A tryptophan sits on a helix of the actinomycete 8-oxo-dGTP pyrophosphatase MutT, a NUDIX family enzyme, with acidic side chains and valine-bearing loops around it. Its broad, greasy ring system marks the site for the 74-residue minibinder examined here. Nothing was tested at the bench: every structure and every effect on binding was computed.

Target sequence: MQRHVKRREAARVLVVAGSRVLLQQDTDPGVPGSRWWITPGGGIDPGESPGEAAVRELWEETGLVVRLSDLRGPVAVRHVRHGYSDRILFQRETFFRVDVDHFEPDPVGLTASELERMRGHRWFPVDALPQVLWPASLGELLRWSGGPALDLGLMDESTVP

Starting binder: MTRREFLDRLARMSPEEREAFLREMERLGALPGFVEVLRQAAPVGSDNTPEGRERAREEARRLAREYRRARRAR

Backbone model:
Amino acid sequence: MQRHVKRREAARVLVVAGSRVLLQQDTDPGVPGSRWWITPGGGIDPGESPGEAAVRELWEETGLVVRLSDLRGPVAVRHVRHGYSDRILFQRETFFRVDVDHFEPDPVGLTASELERMRGHRWFPVDALPQVLWPASLGELLRWSGGPALDLGLMDESTVP
Amino acid sequence: MTRREFLDRLARMSPEEREAFLREMERLGALPGFVEVLRQAAPVGSDNTPEGRERAREEARRLAREYRRARRAR
């Protein structure tokens, strides 16, 4: 039986504190034991620019307050296919960067149990990124120094290919 | 700054400073959709005492959590 196909646009943010980047953990409930680390971000709402979505997602997912002018970038753009147990998501992503002091993430509205099992956060050294990582090319994005956005092309990051 | 630091600052502002600050955030596109929730948080900082600021901070934090929960349920 074919999975439902969904298409959307999303904004992601490289949240950098010194030599560390903030990632959040995600899972696919239909694949027991699945987990990967992903940059904060999510879908762009109707009427939002990518930057506006990035600001909103940071407030919601990390507890970081930024203005549009605090976003550096775009750092990169890509089209990605995410094959999940229950759907295939085709997503056009725009990546931004913010440079901040270290902080403890504080997602809103989530229980402590949900935070630890489904949406937990961790700071990783930029030279020791986790193995299962979305985007897989995060190391390249972290080396961006203010020039034109990197075009990462087409990528596939799936729990169920 | 963190959301906690932001809400603490908001709680310490006079009513006039707070409204001007929230209008500027709205104009800049900061925190889209949250400014109105923050504007409606009645206990935020109007008496500018430590106790009043603490109550306003806690209420604004609670409202921020409520907004996030409602949005995720949609």
């Amino acid at each position: 039986m074919q999975r439902h196909v969904k298409r959307r646009e999303a904004a992601r943010v490289l949240v950098v504190a010194g030599s560390r980047v903030l990632l959040q953990q995600d899972t696919d409930p239909g694949v027991p034991g699945s987990r990967w680390w992903i940059t904060p971000g999510g879908g762009i709402d109707p009427g939002e620019s990518p930057g506006e979505a990035a600001v909103r997602e940071l407030w919601e997912e990390t507890g970081l307050v930024v203005r549009l002018s605090d976003l550096r970038g775009p750092v990169a753009v890509r089209h990605v296919r995410h094959g999940y147990s229950d759907r295939i998501l085709f997503q056009r992503e725009t990546f931004f960067r913010v440079d901040v002091d270290h902080f403890e993430p504080d997602p809103v509205g989530l229980t402590a149990s949900e935070l630890e099992r489904m949406r937990g956060h961790r700071w990783f050294p930029v030279d020791a990124l986790p193995q299962v990582l979305w985007p897989a090319s995060l190391g390249e994005l972290l080396r961006w120094s203010g020039g034109p956005a990197l075009d990462l092309g087409l990528m596939d990051e799936s729990t169920v290919p | 700054m963190t959301r906690r630091e932001f809400l603490d600052r908001l709680a310490r502002m006079s009513p006039e400073e707070r409204e001007a600050f929230l209008r500027e955030m709205e104009r800049l596109g900061a925190l889209p959709g949250f400014v109105e929730v923050l504007r409606q948080a009645a206990p935020v900082g109007s008496d500018n005492t430590p106790e009043g600021r603490e109550r306003a901070r806690e209420e604004a934090r609670r409202l921020a959590r409520e907004y996030r929960r409602a949005r995720r349920a949609r």

That tryptophan is the target's Trp59. A script chose the swaps, all in the binder, and each candidate was built from and compared with the parent sequence, meaning the best design up to that point.

## Positions 6, 31 and 68

The first candidate was Phe6Ile + Leu31Val + Arg68Trp. The binder's Phe6 lay against target Trp59 and Val65, its Leu31 also met Trp59, and its Arg68 formed a salt bridge with target Glu60.

The modelled interface was plausibly less stable, and the parent sequence stayed. No reliable pose emerged. Trimming two hydrophobic contacts or removing a charge pair could each have contributed.

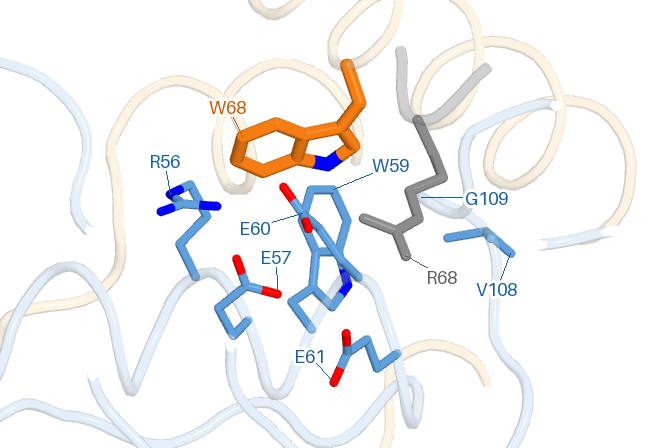
Arg68Trp near target Arg56, Trp59 and Glu60, with the old side chain gray, the new one orange and target residues blue. Throughout, dashed lines are the polar contacts of just the one model drawn; the discussion ignores those that don't recur across predictions.

## Position 68

Arg68Asn changed only the arginine that paired with target Glu60.

In the prediction, the complex formed far less readily, and the swap was dropped. The binder could not be placed with confidence. Asparagine is short and neutral, so the likely cost was the reach and positive charge needed to meet the glutamate.

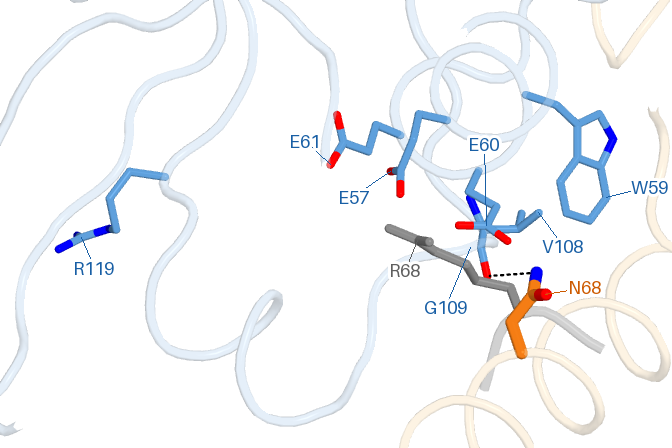
Arg68Asn beside target Glu57, Trp59, Glu60 and Glu61.

## Positions 2, 34 and 65

Next came Thr2Trp + Phe34Ile + Arg65Leu. The binder's Thr2 rested on target Phe103 and its Phe34 on target Trp59, while its Arg65 had no lasting partner.

One would expect this candidate to bind about as tightly as the parent sequence, which was kept. The pose shifted. The new tryptophan met target Val65 and Arg67, the isoleucine touched Trp59 and Val65, and the leucine reached the target loop from Gly109 to Thr111. Meanwhile, binder Arg3 lost its hold on Trp59, so gains and losses may have cancelled.

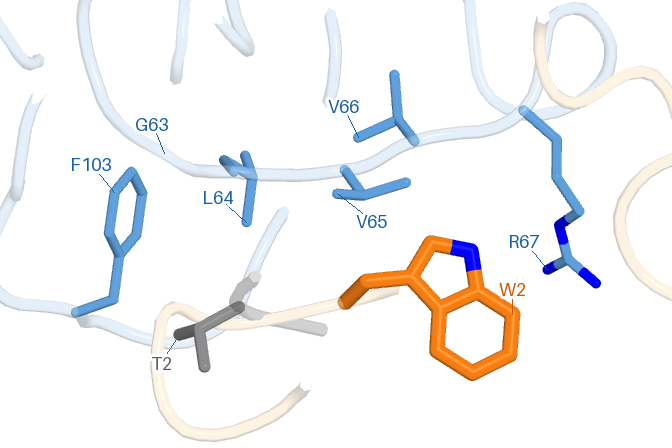
Thr2Trp with target Val65, Arg67 and Phe103.

## Position 71

Arg71Gly removed a side chain that bridged to target Glu60 but also sat near the like charge of target Arg56.

Carrying it, the binder was predicted to attach less firmly, and the swap was left behind. Its pose was uncertain. Losing the salt bridge, or loosening the fourth helix with a flexible glycine, probably outweighed any relief from repulsion.

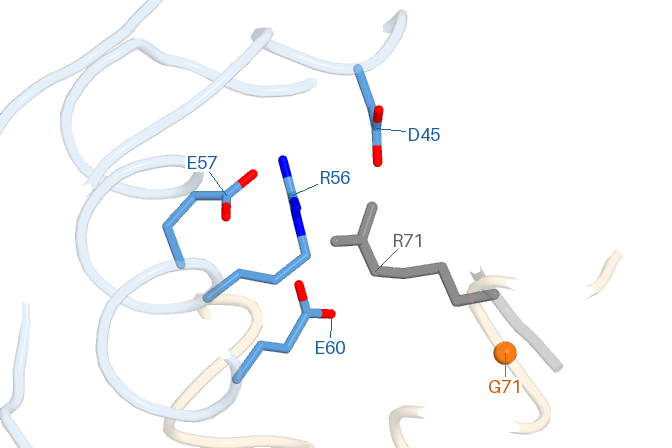
Arg71Gly laid onto the parent pose, near target Asp45, Arg56 and Glu60.

## Positions 1, 61 and 67

This candidate combined Met1Gly + Arg61Leu + Tyr67Phe. The methionine's backbone hydrogen-bonded to that of target Val65, the arginine had no consistent contact, and the tyrosine just grazed target Glu60.

Computationally, it bound much less favorably than the parent sequence and was set aside. There was no trustworthy pose, and the sparse original contacts do not explain so large a drop.

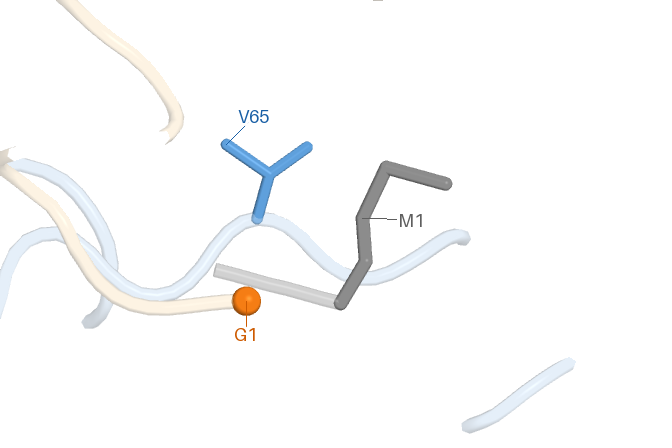
Met1Gly next to target Val65.

## Position 64

Ala64Ser added a hydroxyl to a small residue in the fourth helix that only brushed target Trp59 and Val108.

If I had to sum up the prediction in a word, it'd be better, and by a wide margin. This became the parent sequence. The serine hydrogen-bonded to target Trp59 and Glu60, and binder Arg3 gained a contact with target Val65. The hydroxyl seems to have satisfied nearby polar groups while adding almost no bulk.

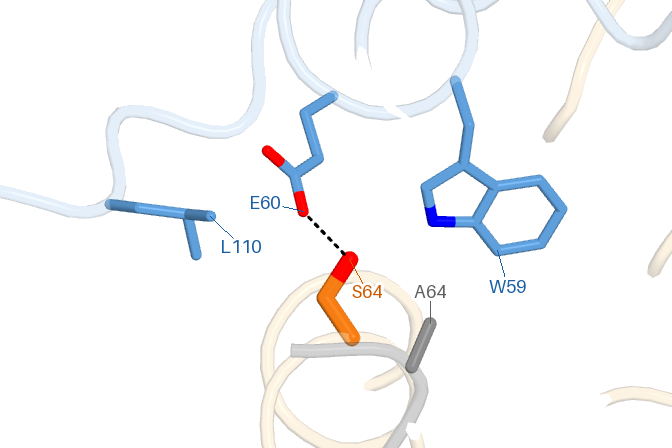
Ala64Ser with target Trp59, Glu60 and Leu110, the old binder laid onto the new pose.

## Position 34

Phe34Ile replaced an aromatic ring lying against target Trp59 with a smaller, branched side chain.

The computed interface was plausibly less stable, so the phenylalanine stayed. Isoleucine still touched Trp59, and binder Leu31 gained a contact there too. Those contacts do not account for the decline.

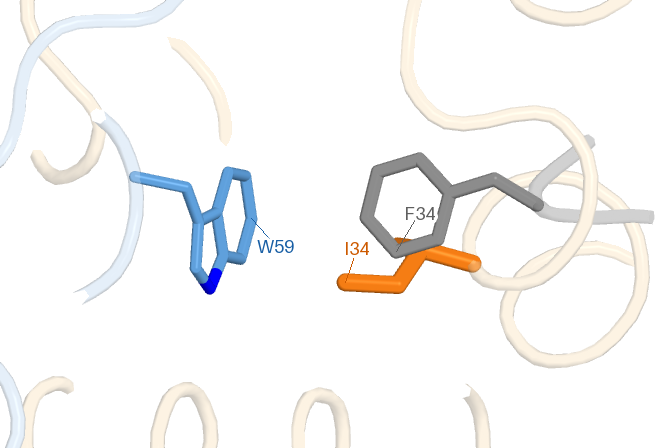
Phe34Ile beside target Trp59.

## Positions 7, 57 and 60

Leu7Ser + Arg57Val + Ala60Val followed. The leucine and alanine both bordered target Trp59, and the arginine made a salt bridge with target Asp106.

The modelled complex formed much less readily, and none of the swaps was kept. No clear pose was found. A lost hydrophobic contact, a lost charge pair and crowding by valine near the tryptophan are all possible causes.

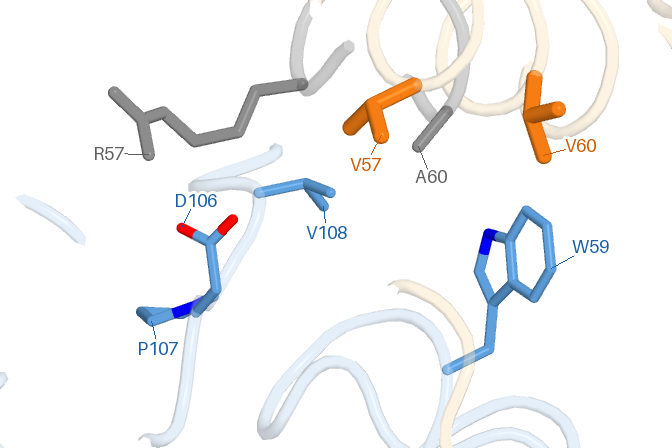
Arg57Val + Ala60Val laid onto the parent pose, near target Trp59, Asp106 and Val108.

## Positions 4, 6 and 68

The next candidate was Arg4Asn + Phe6Ala + Arg68Lys. The binder's Arg4 had no regular partner, and its Phe6 touched target Trp59 and Val65. Its Arg68 now paired with target Asp45 and Glu60 while pressing against the positive Arg56.

One would expect this candidate to bind more tightly, and it became the parent sequence. In a shifted pose, the asparagine hydrogen-bonded to target Asp106, while the alanine made no lasting contact. The lysine lay along target Glu60, bonded to the Gly109 backbone and paired with Glu114.

Elsewhere, binder Met25 reached target Val65, and binder Leu28 made backbone hydrogen bonds with target Leu68 and Ser69, although binder Arg57 lost its salt bridge. The new seating may explain the gain, but no single swap can claim it.

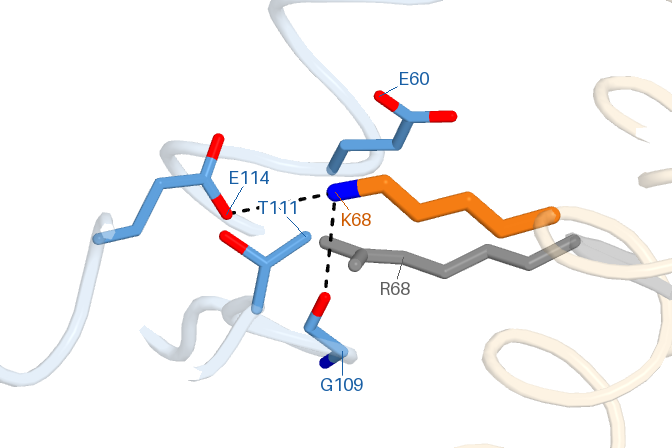
Arg68Lys with target Glu60, Gly109 and Glu114, the old binder laid onto the new pose.

## Isoleucine at position 2

Thr2Ile made the residue resting on target Phe103 larger and fully hydrophobic.

With this swap, the binder was predicted to attach far less firmly, so threonine remained. No dependable pose was available. A threonine just ahead of a helix often caps it through its hydroxyl, a job isoleucine cannot do, though that role is conjecture here.

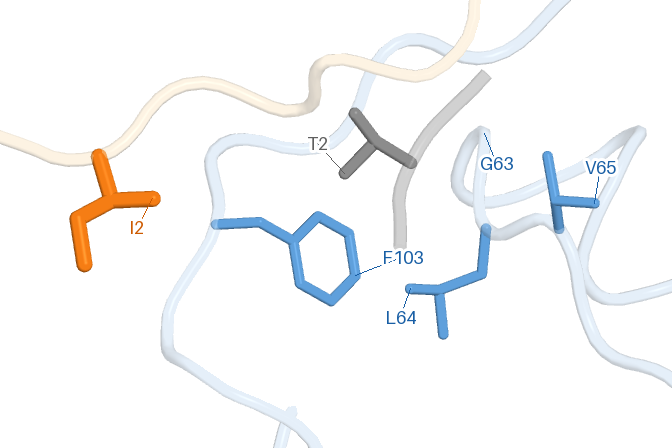
Thr2Ile laid onto the parent pose, near target Val65 and Phe103.

## Asparagine at position 2

Thr2Asn put a polar amide in place of the same threonine beside target Phe103.

Computationally, binding compared very unfavorably with the parent sequence, and the swap was discarded. The placement was again unresolved. Polarity alone was apparently insufficient, so threonine's shape may matter in this pose. Tryptophan had been tolerated here earlier, but with other swaps and a different seating.

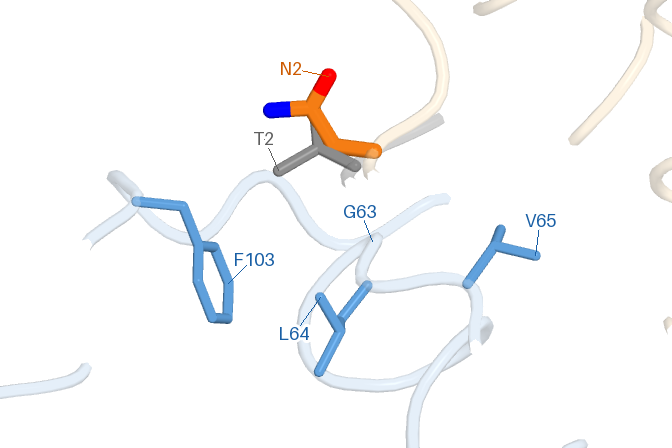
Thr2Asn with target Gly63, Leu64, Val65 and Phe103.

## Positions 1, 28 and 34

Then came Met1Arg + Leu28Arg + Phe34Trp. The methionine bonded to target Val65 through its backbone. The leucine leaned on target Arg67 and made backbone bonds with Leu68 and Ser69, and the phenylalanine touched target Arg56 and Trp59.

My word for this prediction would be worse, and greatly so. The parent sequence stood. With no convincing pose, I can only suspect repulsion near target Arg67 or too much bulk beside Trp59.

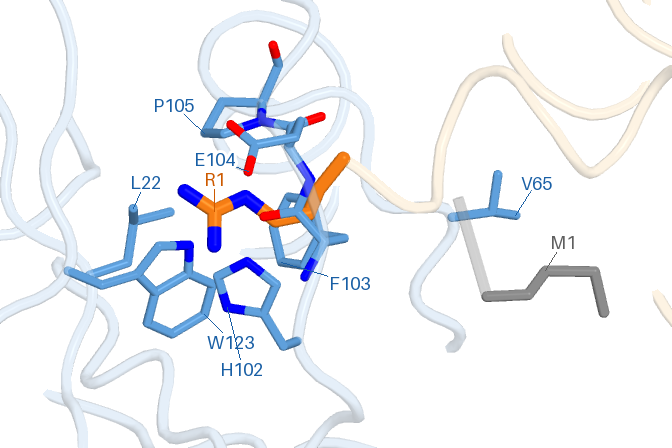
Met1Arg laid onto the parent pose, near target Val65, Phe103 and Glu104.

## Positions 2, 64 and 65

In Thr2Met + Ser64Leu + Arg65Thr, the outgoing threonine touched target Phe103, the serine hydrogen-bonded to target Trp59 beside Val108, and the arginine lay against target Gly109.

The predicted interface was plausibly far less stable, and the candidate was dropped. It had no well-defined pose. Losing the serine's hydrogen bond is one suspect, but replacing binder Thr2 had already been costly by itself.

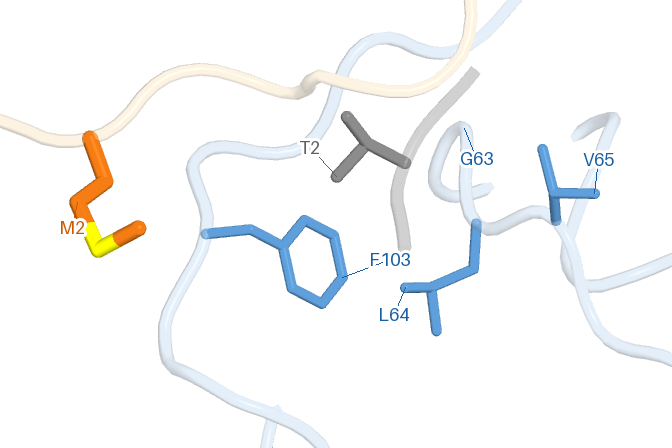
Thr2Met laid onto the parent pose, near target Val65 and Phe103.

## Positions 3, 34 and 68

This candidate carried Arg3Tyr + Phe34Ile + Lys68Arg. Binder Arg3 hydrogen-bonded to the target backbone at Trp59, Gly63 and Asp106, and formed a salt bridge with Asp106. The phenylalanine touched target Arg56 and Trp59, and the lysine engaged target Glu60, Gly109 and Glu114.

The complex was computed to form less readily, leaving the parent sequence in place. Tyrosine kept hydrogen bonds to target Gly63 and Asp106 but could not supply the salt bridge. Isoleucine met target Trp59, and the new arginine paired with target Glu60 and Glu114. The missing charge at position 3 may have mattered, as may contacts lost by binder Met25 and Leu28.

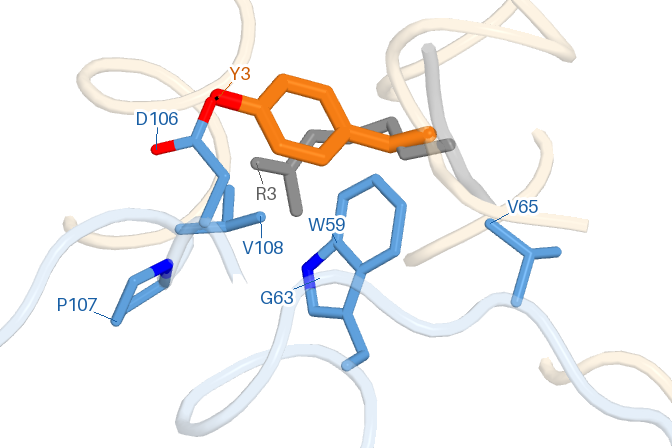
Arg3Tyr with target Trp59, Gly63 and Asp106.

## Positions 3, 34 and 61

Arg3Tyr + Phe34Ala + Arg61Glu changed both arginines paired with target Asp106, along with the phenylalanine against target Arg56 and Trp59.

One would expect much weaker binding from this candidate, and it went no further. Tyrosine touched target Trp59, Gly63 and Val65, alanine still reached Trp59, and glutamate only skimmed target Val108. Binder Leu38 lost its contact with Trp59, and binder Ser64 its hydrogen bond. Removing two positive partners from an aspartate and placing an acid nearby probably contributed.

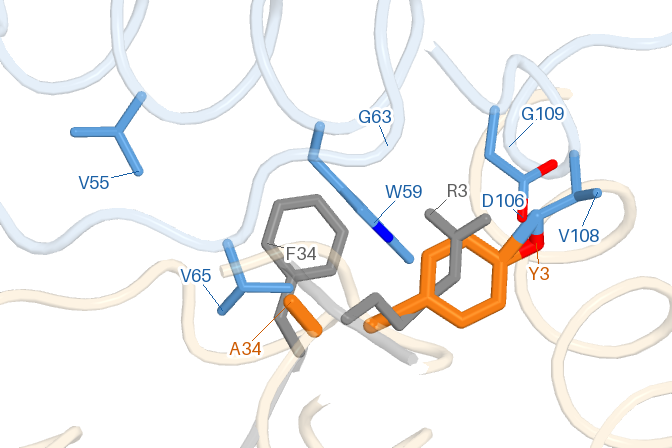
Arg3Tyr + Phe34Ala with target Val55, Trp59, Val65 and Asp106.

## Methionine at position 64

Ser64Met put a long, flexible side chain where serine hydrogen-bonded to target Trp59 and touched Val108.

The modelled binder attached far less firmly, so serine was retained. Methionine contacted both target residues without the hydrogen bond. Binder Met25 also lost touch with target Val65, and binder Val37 with Trp59, suggesting that the bulk disturbed the wider fit.

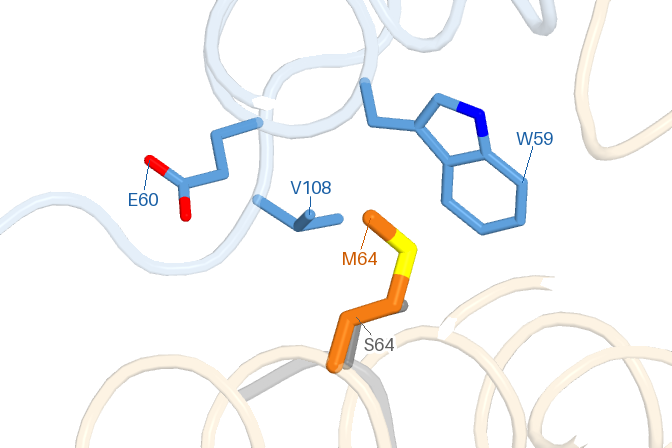
Ser64Met among target Trp59, Glu60 and Val108.

## Phenylalanine at position 64

Ser64Phe exchanged the same serine, next to target Trp59 and Val108, for an aromatic ring.

Computationally, it bound far less favorably than the parent sequence and was not kept. The ring touched target Trp59, Glu60, Val108 and Gly109, but the hydrogen bond disappeared, and binder Met25 again left target Val65. Broader contact apparently could not replace a small, well-placed hydroxyl.

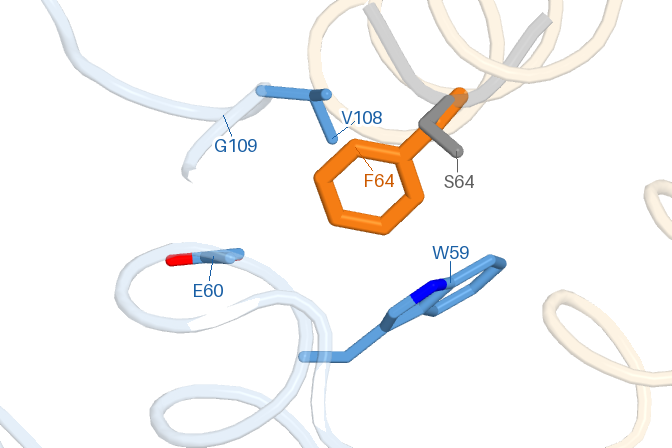
Ser64Phe among target Trp59, Glu60, Val108 and Gly109.

## Position 34 again

Phe34Ile was tried alone on the current parent sequence, where the phenylalanine lay against target Arg56 and Trp59.

In a word, the predicted binding was better, and substantially so, making this the new parent sequence. Isoleucine kept the contact with Trp59 and gave up Arg56. Binder Arg65 gained a hydrogen bond to the target's Val108 backbone and binder Arg71 reached target Asp45, while binder Lys68 lost its bond to target Gly109.

The same swap had been unfavorable before Arg4Asn + Phe6Ala + Arg68Lys. Perhaps the smaller side chain paid off only once those changes had reseated the binder.

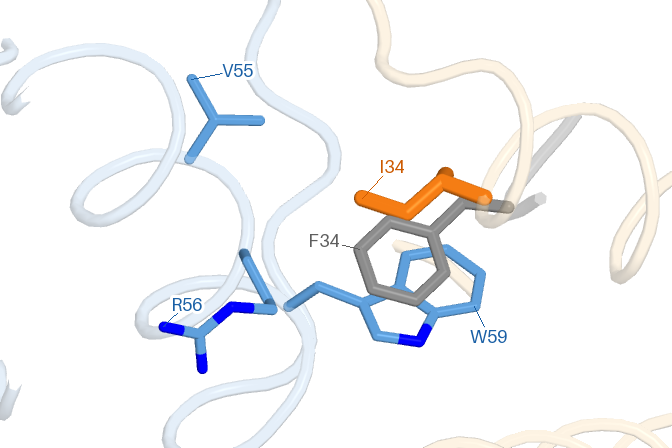
Phe34Ile with target Val55, Arg56 and Trp59.

## What this target wants

The best design overall carried Arg4Asn + Phe6Ala + Phe34Ile + Ala64Ser + Arg68Lys. It was predicted to bind far better than the start, with a confidently modelled interface.

Final binder: MTRNEALDRLARMSPEEREAFLREMERLGALPGIVEVLRQAAPVGSDNTPEGRERAREEARRLSREYKRARRAR

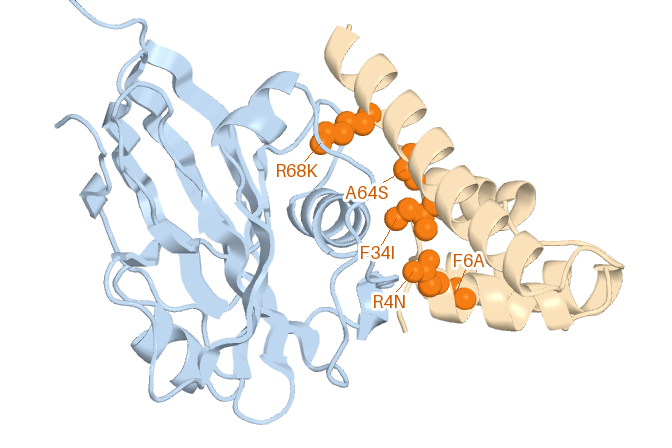
The final complex, with the target pale blue, the binder pale orange and side chains that differ from the start as orange spheres.

The predictions favor surrounding target Trp59 with hydrophobic side chains, here binder Ile34, Val37 and Leu38, and giving it a small hydrogen-bonding partner, serine, at binder position 64. The best shape at position 34 depended on the rest of the sequence.

Around that core, they favor positive charges facing the target's acids: binder Arg3 and Arg61 for Asp106, Lys68 for Glu114, and Arg71 for Asp45 and Glu60. They also favor keeping binder Thr2 against target Phe103. Backbone hydrogen bonds from binder positions 1, 3, 28 and 29 fastened the modelled interface along the target stretch from Gly63 to Ser69.

The predictions argue against bulk at binder position 64, isoleucine or asparagine at position 2, and short, neutral replacements at positions 68 and 71. Removing the arginines facing target Asp106 also looks unfavorable, although that evidence came only from combined swaps.